Biochemist: The target is a HEAT repeat-containing protein from Actinomycetes.

Target sequence: MARSAAFERFLAGVTAPVTRDSLDEIPDIGALFDLVGQERLEAEDILVAKLATGDGRAAAALADAGCFRAVPALVEATLEAVPAATRVAAARALLELGDLSGEPALVRLLRTHAGSGYDRGAAVRLLAEFPDPDREVLYEVLSADPDPTARSEAVDVLLTLVGLGDDEVLWGDVLKSVGGRLLSPLTTVQTEALAELRAIVARWEAGEPIEDLTWRCDSEAVHRLVDELDSAEPNLGTRGLATLTGRDRTLAENLVLLRLHADRRAVRAAGALGVRRAVEPLRELLGTAEGPARAEIESVLATLAG

Starting minibinder: MKEKMERLADRISDVIERAKDDPAAYRALKNVHYGALLILEVYPNMSEEEFEDFLDNTEYMFRDILYQYKRRRR

Here is the predicted structure of the unmutated complex.
Amino acid sequence: MARSAAFERFLAGVTAPVTRDSLDEIPDIGALFDLVGQERLEAEDILVAKLATGDGRAAAALADAGCFRAVPALVEATLEAVPAATRVAAARALLELGDLSGEPALVRLLRTHAGSGYDRGAAVRLLAEFPDPDREVLYEVLSADPDPTARSEAVDVLLTLVGLGDDEVLWGDVLKSVGGRLLSPLTTVQTEALAELRAIVARWEAGEPIEDLTWRCDSEAVHRLVDELDSAEPNLGTRGLATLTGRDRTLAENLVLLRLHADRRAVRAAGALGVRRAVEPLRELLGTAEGPARAEIESVLATLAG
Amino acid sequence: MKEKMERLADRISDVIERAKDDPAAYRALKNVHYGALLILEVYPNMSEEEFEDFLDNTEYMFRDILYQYKRRRR
Repeated sequence: MARSAAFERFLAGVTAPVTRDSLDEIPDIGALFDLVGQERLEAEDILVAKLATGDGRAAAALADAGCFRAVPALVEATLEAVPAATRVAAARALLELGDLSGEPALVRLLRTHAGSGYDRGAAVRLLAEFPDPDREVLYEVLSADPDPTARSEAVDVLLTLVGLGDDEVLWGDVLKSVGGRLLSPLTTVQTEALAELRAIVARWEAGEPIEDLTWRCDSEAVHRLVDELDSAEPNLGTRGLATLTGRDRTLAENLVLLRLHADRRAVRAAGALGVRRAVEPLRELLGTAEGPARAEIESVLATLAG
Repeated sequence: MKEKMERLADRISDVIERAKDDPAAYRALKNVHYGALLILEVYPNMSEEEFEDFLDNTEYMFRDILYQYKRRRR
């Protein structure tokens, strides 16, 4: 049985060893689109078999080919036994073929923390392309995923979905307000930042101003604190900060909370300023603290809890 | 290590301008770029291992977005 030149090119590409140049796409996959009749059906069957070996590149090829008869195989490729990268590629291919069954598969991938932070970040990005994606899944990633890549993608996708991405200045001010604390190793700092993010989103969607929840600040005392945090000064100056109220006080407290786990000066500043929001984060930090650091945290906690 | 992420963020930023004709790619590139900038803000909070993992993951996401962008254009 003689094969067309296009079929031979297709077969050479699909059987070629994966190289750094072919990580994303099967070589010469364009040959697939020149195939007709039985050769096209055979090529599609070969791609389905390739997909079953875990080669996610085959998923994209099947979607590009409009191969609706591959849908059952693509669904199989989203199952939990399959490597996470292949599951994401299969879910994308399903979406491109008009099949929405990849959405629950992506949600399961995120909830089970499957694969790497890259795989989960890619899953978050793809979830946003579905009609009316469930934003609560993004909040679940932000509350429970241990990987900063996945968490970072979740906040970015969330803000994009709600329309904040169109105003770059406002977007940046939101991220400066909550972004760093969302990635804190202290769970209680993360949790507070997440609640703030939820409040920002809720007001934004209600058409209410959000600038009082963002980074915007004219206080010279807060600006000095930023400069001191970047300096080698042995202590943070708390004079001028103690009289702050409202948003300026909140921003000063946010800066202290951001640094609690990494900067002994922030622990002392929490005590000096009476930052009650630091109580639970300091208790969390105390769990791993030793020696003088532990004693200092205990002293500050006694001051704040009294 | 911070310098490696800064260089990656610059590479992503350079590509954003070229992707303006594809709103999905443009938005995805902006998101990855913002994620890279976010991690630079909190770098002292991360272990060296966590930072390297984030750097690798960011580069892989950037590569994937570029691949999907090119794929849509053919």

All structures and binding effects discussed here are computed predictions, not measurements.

What happens in the first step, I65F with Y67P?

Structural biologist: The pair scores far above the start and becomes the incumbent. Both sit in binder helix 3. F65 lies against target R125 as isoleucine did, while proline gives up the tyrosine's contacts with target D24 and E25. The pose shifts, and binder R27 and N31 gain hydrogen bonds to the target's G165 backbone and D156. That repositioning may explain the gain, but neither substitution can be credited alone.

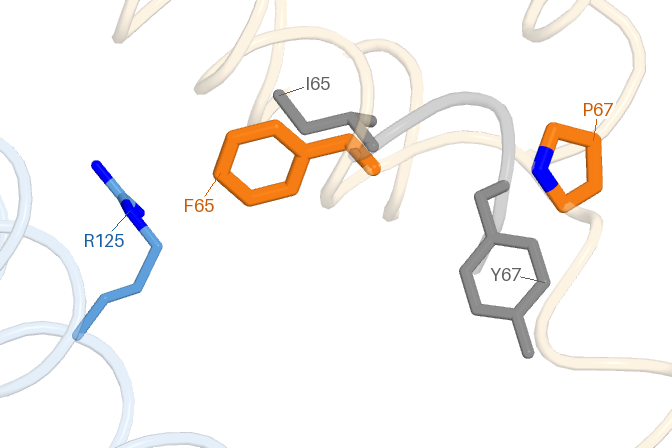
Y67P and I65F near target R125, with the old binder laid onto the new pose, old side chains gray, new ones orange and target residues blue. Here and below, any dashes link polar atoms that lie close in one sampled model; some don't hold up in repeat predictions, and the text doesn't count them.

Biochemist: What about M1P, K30E, P44R and E59L?

Structural biologist: They score far below the incumbent, and the variant has no reliable placement on the target. In helix 2, binder K30 had a salt bridge with target E168, which glutamate would probably repel. Binder loop residue P44 rested on target R259 and A262, so arginine there could bring positive charges together. M1 and E59 only grazed the target. Any of the four could contribute.

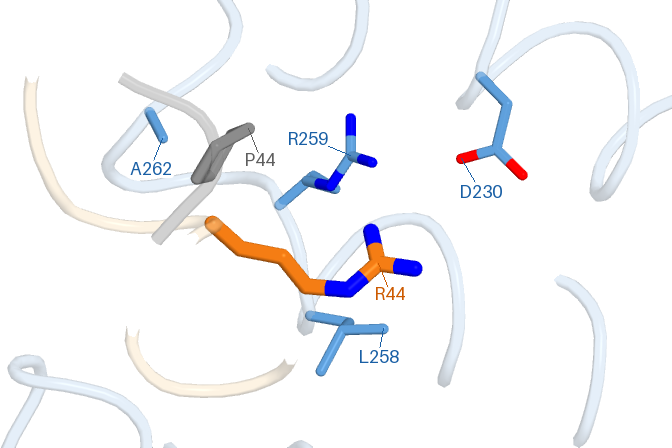
P44R with target D230, L258, R259 and A262, the variant laid onto the earlier design's pose.

Biochemist: And M5R?

Structural biologist: It is predicted to boost binding and is carried forward. The methionine in helix 1 had no lasting contact, whereas arginine forms a salt bridge with target D230. A long, positive side chain seems suited to reaching that acid. Binder R72 also picks up a salt bridge with target E129.

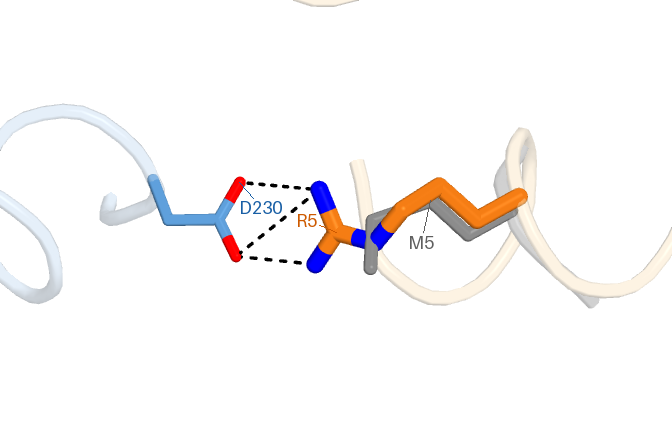
M5R with target D230.

Biochemist: How do A28E, P44D, N57I and Q68Y fare?

Structural biologist: The set scores far below the incumbent and is dropped. The binder adopts a different pose, where its E28 pairs with target R216. Position 44 leaves target R259 and A262, position 57 leaves target Y118, and position 68 loses its hydrogen bond to target R92. The new salt bridge apparently cannot make up for that.

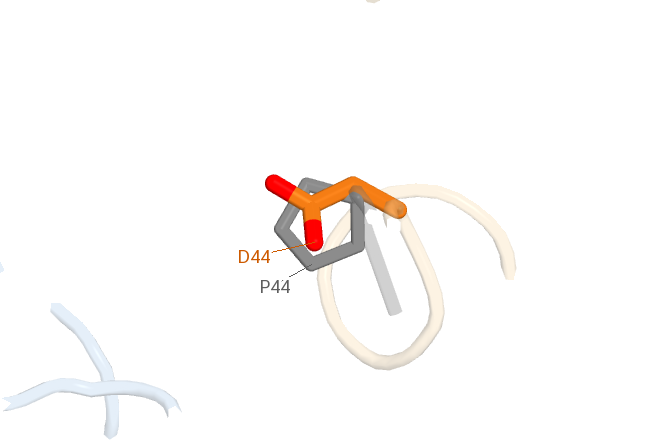
P44D, with the old binder laid onto the new pose and no target residue near enough to draw.

Biochemist: What does P67Y do?

Structural biologist: Restoring the tyrosine scores above the incumbent, so it stays. Proline touched only target D24, while tyrosine lies against D24 and E25 and hydrogen bonds to E25. It also supplies the backbone NH that a helix needs and proline lacks. Binder N31 loses its hold on target D156, yet the balance is favorable, suggesting that proline itself was not the useful part of the first step.

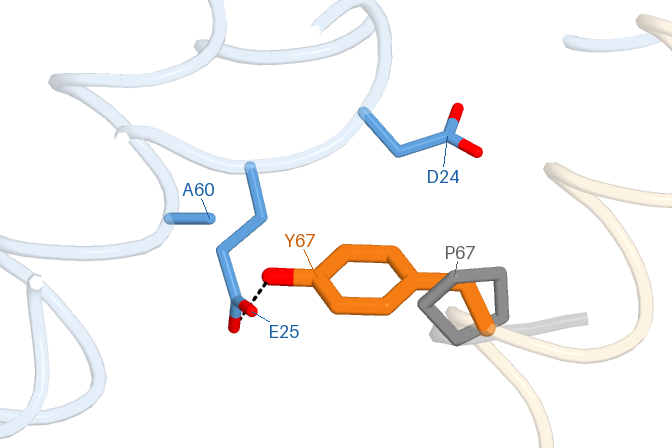
P67Y with target D24, E25 and A60.

Biochemist: What comes of H33L with Y43N?

Structural biologist: The pair is predicted to diminish binding and is discarded. Binder position 33 makes no sustained contact either way. Y43, in the loop after helix 2, lay against target P148 and P185 and hydrogen bonded to the L183 backbone, but asparagine merely brushes P148. Aromatic rings pack well against prolines, so losing the ring is the likelier cause.

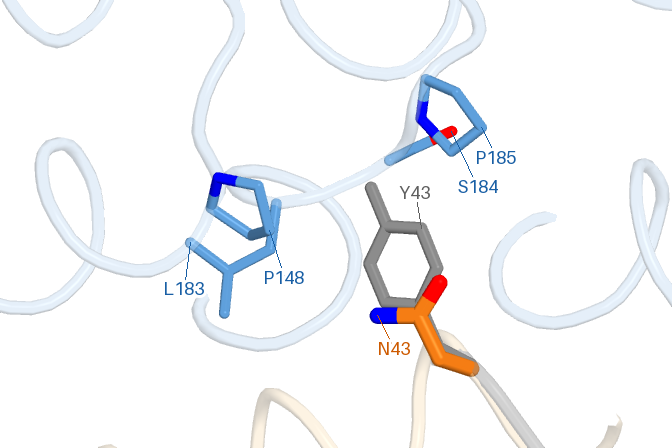
Y43N with target P148, L183, S184 and P185.

Biochemist: And N57K?

Structural biologist: It scores level with the incumbent, which stands. Asparagine in helix 3 rested against target Y118, and lysine hardly reaches it. Either that contact matters little, or a new one between binder V42 and target L258 offsets it.

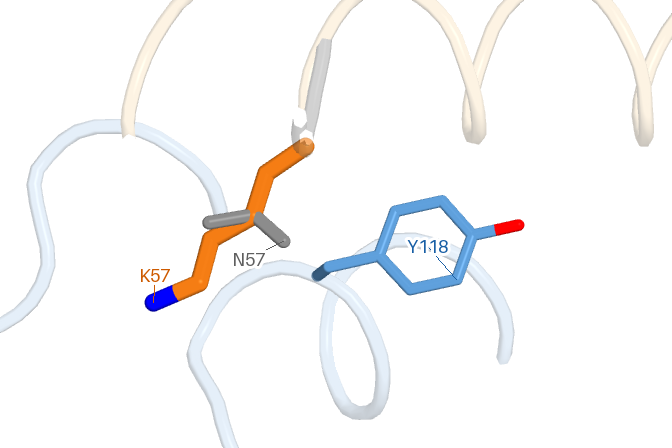
N57K with target Y118.

Biochemist: How does Y34F compare?

Structural biologist: Predicted binding is essentially unchanged, and tyrosine is retained. Either ring in helix 2 sits against target W171 and L175. This hydrophobic patch appears to have little use for the hydroxyl.

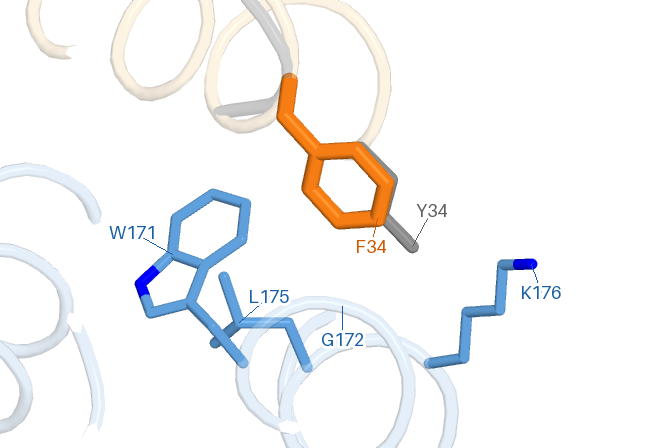
Y34F with target W171, G172, L175 and K176.

Biochemist: And the same exchange in helix 3, Y60F?

Structural biologist: It ties with the incumbent and is not adopted. Tyrosine only skimmed target L23 and D24, and phenylalanine skims D24, so there was probably little to lose.

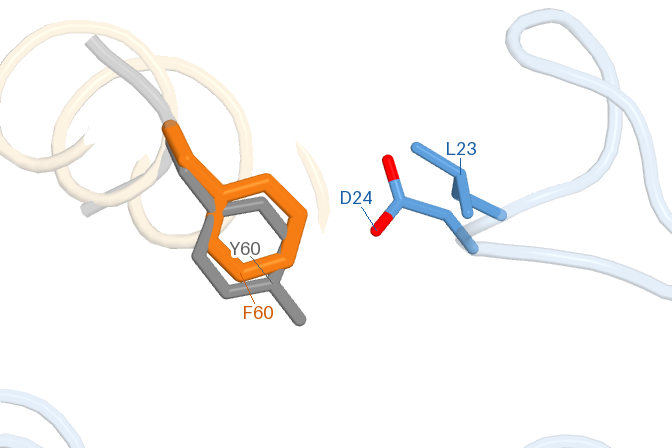
Y60F with target L23 and D24.

Biochemist: What about Y26L, A28S, V32S and F65I?

Structural biologist: Together they score above the incumbent and replace it. In helix 2, binder V32 sat loosely beside target R125, E153 and D156, and serine now hydrogen bonds to E153. A small hydroxyl plausibly suits those charged surroundings better than a hydrophobic branch. Binder positions 26 and 28 stay out of contact, and I65 keeps the packing against target R125. Binder N31 also regains target D156, and binder R18 pairs with target D24. S32 is an appealing explanation, but this step does not isolate it.

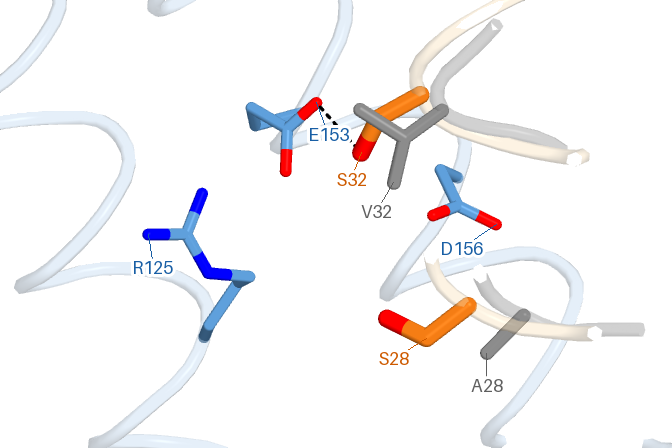
V32S and A28S with target R125, E153 and D156.

Biochemist: What happens with N31H, Y34F, E41K and Y67W?

Structural biologist: They score about even with the incumbent, so none is kept. Binder H31 preserves the hydrogen bond to target D156 and adds one to E168, while F34 stays on target W171 and L175. Binder K41, like the glutamate, touches target L258 and bonds to R259 through its own backbone, which may explain why reversing the charge is tolerated. W67 still covers target D24 and E25. Gains and losses could also be cancelling.

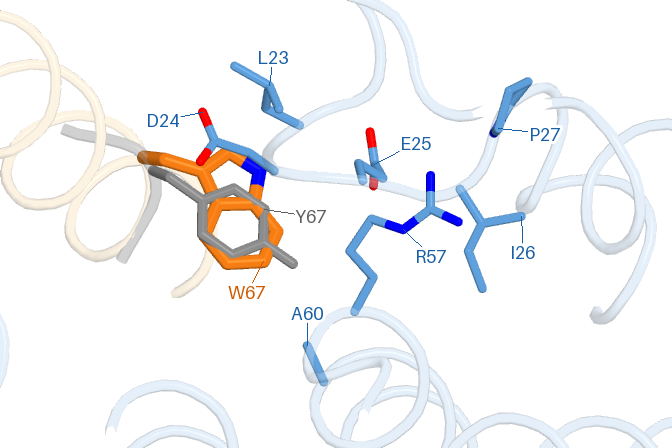
Y67W with target D24, E25, I26, R57 and A60 among the surrounding residues.

Biochemist: And E41D with Y43D?

Structural biologist: That variant scores below the incumbent and is set aside. At the end of helix 2, the shorter D41 keeps its backbone bond to target R259 but no longer reaches L258. Binder D43 loses the tyrosine's contacts with target P148, P185 and L183. Both steps that put a small polar residue at 43 lose ground, which suggests the ring matters, though each includes another substitution.

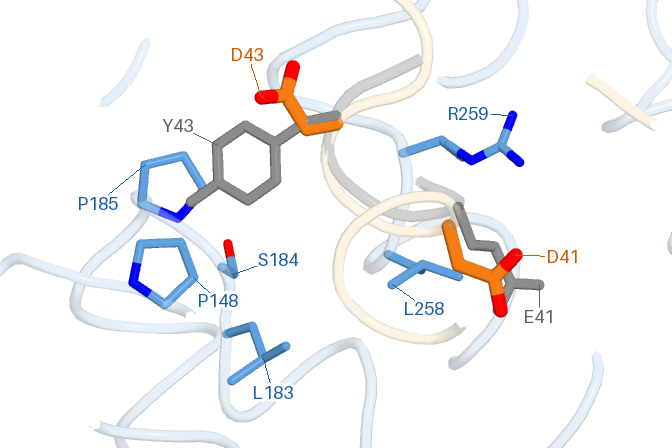
Y43D and E41D with target P148, L183, P185, L258 and R259.

Biochemist: How do K70R and R74N do?

Structural biologist: They leave predicted binding about where it was, and the incumbent remains. Near the binder's C-terminus, R70 keeps lysine's salt bridge with target D24 but not its contact with I26. Binder N74 loses arginine's salt bridge with target D64 and only grazes I26. That terminal charge pair may be worth little because it is easily exposed to water.

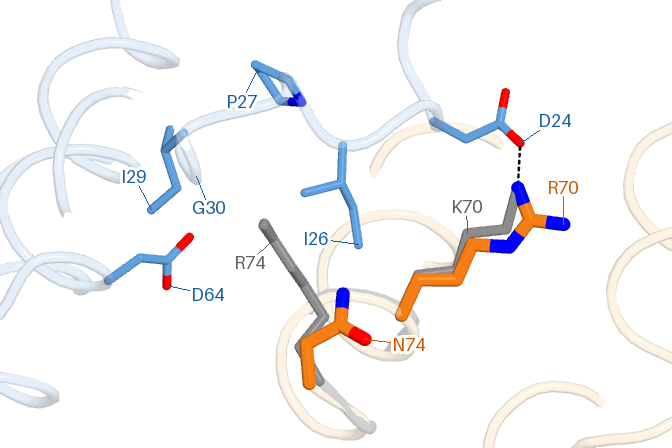
K70R and R74N with target D24, I26 and D64.

Biochemist: And K70R alone?

Structural biologist: It too scores on a par with the incumbent, so lysine stays. This time arginine holds neither target D24 nor I26. The similar outcome with or without the salt bridge suggests that binder position 70 contributes little.

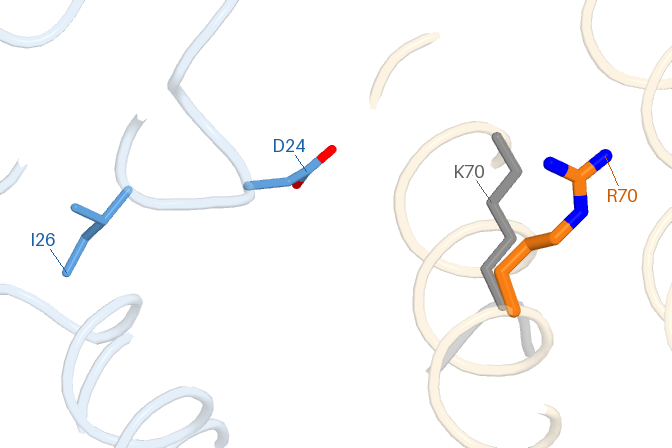
K70R with target D24 and I26.

Biochemist: What about M1F, I39N, N45L and Y67V?

Structural biologist: These are predicted to diminish binding greatly and are not kept. Binder F1 touches target D230 as methionine did. In helix 2, N39 keeps target P148 but loses isoleucine's contact with T149. In the following loop, leucine cannot make asparagine's hydrogen bond to the target A262 backbone. Binder V67 reaches only target D24, where tyrosine also covered E25, I26 and R57. The losses may add up, but their shares cannot be separated.

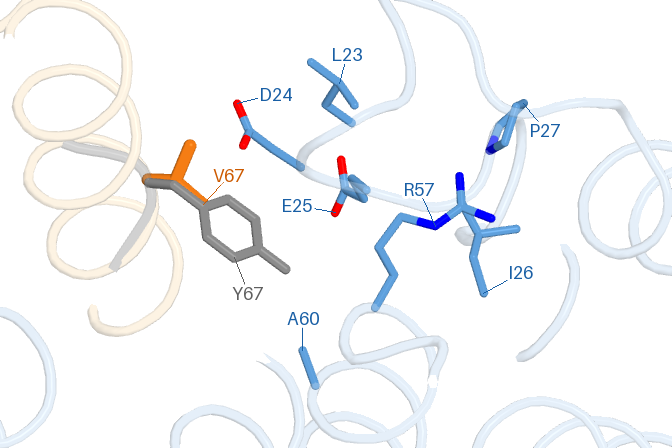
Y67V with target D24, E25, I26 and R57 among the surrounding residues.

Biochemist: Which design is best overall?

Structural biologist: The one carrying M5R, Y26L, A28S and V32S, with positions 65 and 67 back at their original residues. It scores far above the start, and its interface is predicted with confidence.

Final sequence: MKEKRERLADRISDVIERAKDDPAALRSLKNSHYGALLILEVYPNMSEEEFEDFLDNTEYMFRDILYQYKRRRR

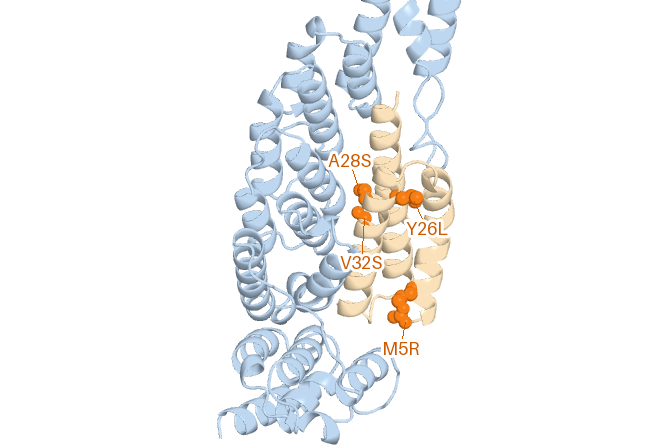
The final complex, with the target pale blue, the binder pale orange and side chains that differ from the start as orange spheres.

Biochemist: So what does this target want from a binder?

Structural biologist: The predictions favor a hydrophobic stretch along helix 2 and the next loop, supported by well-matched polar groups. Binder position 34 takes tyrosine or phenylalanine against target W171 and L175. Binder L38 and V42 cover target L183, while I39 and Y43 meet target P148, and P44 rests by target R259. Hydrogen bond donors at binder 31 and 32 suit target D156 and E153.

Single substitutions support arginine at binder 5, facing target D230, and tyrosine over proline at 67, facing target D24 and E25. Binder K30 pairs with target E168, and in helix 3 binder D64, Q68 and R71 engage target R125, R92 and E96, respectively. Binder positions 57, 60, 70 and 74 tolerate some change.

The predictions disfavor small polar residues at binder 43, charges at 44, an acid at 30, and losing the side chains at 39, 45 and 67 together. Those warnings come from combined substitutions, so each is less certain on its own.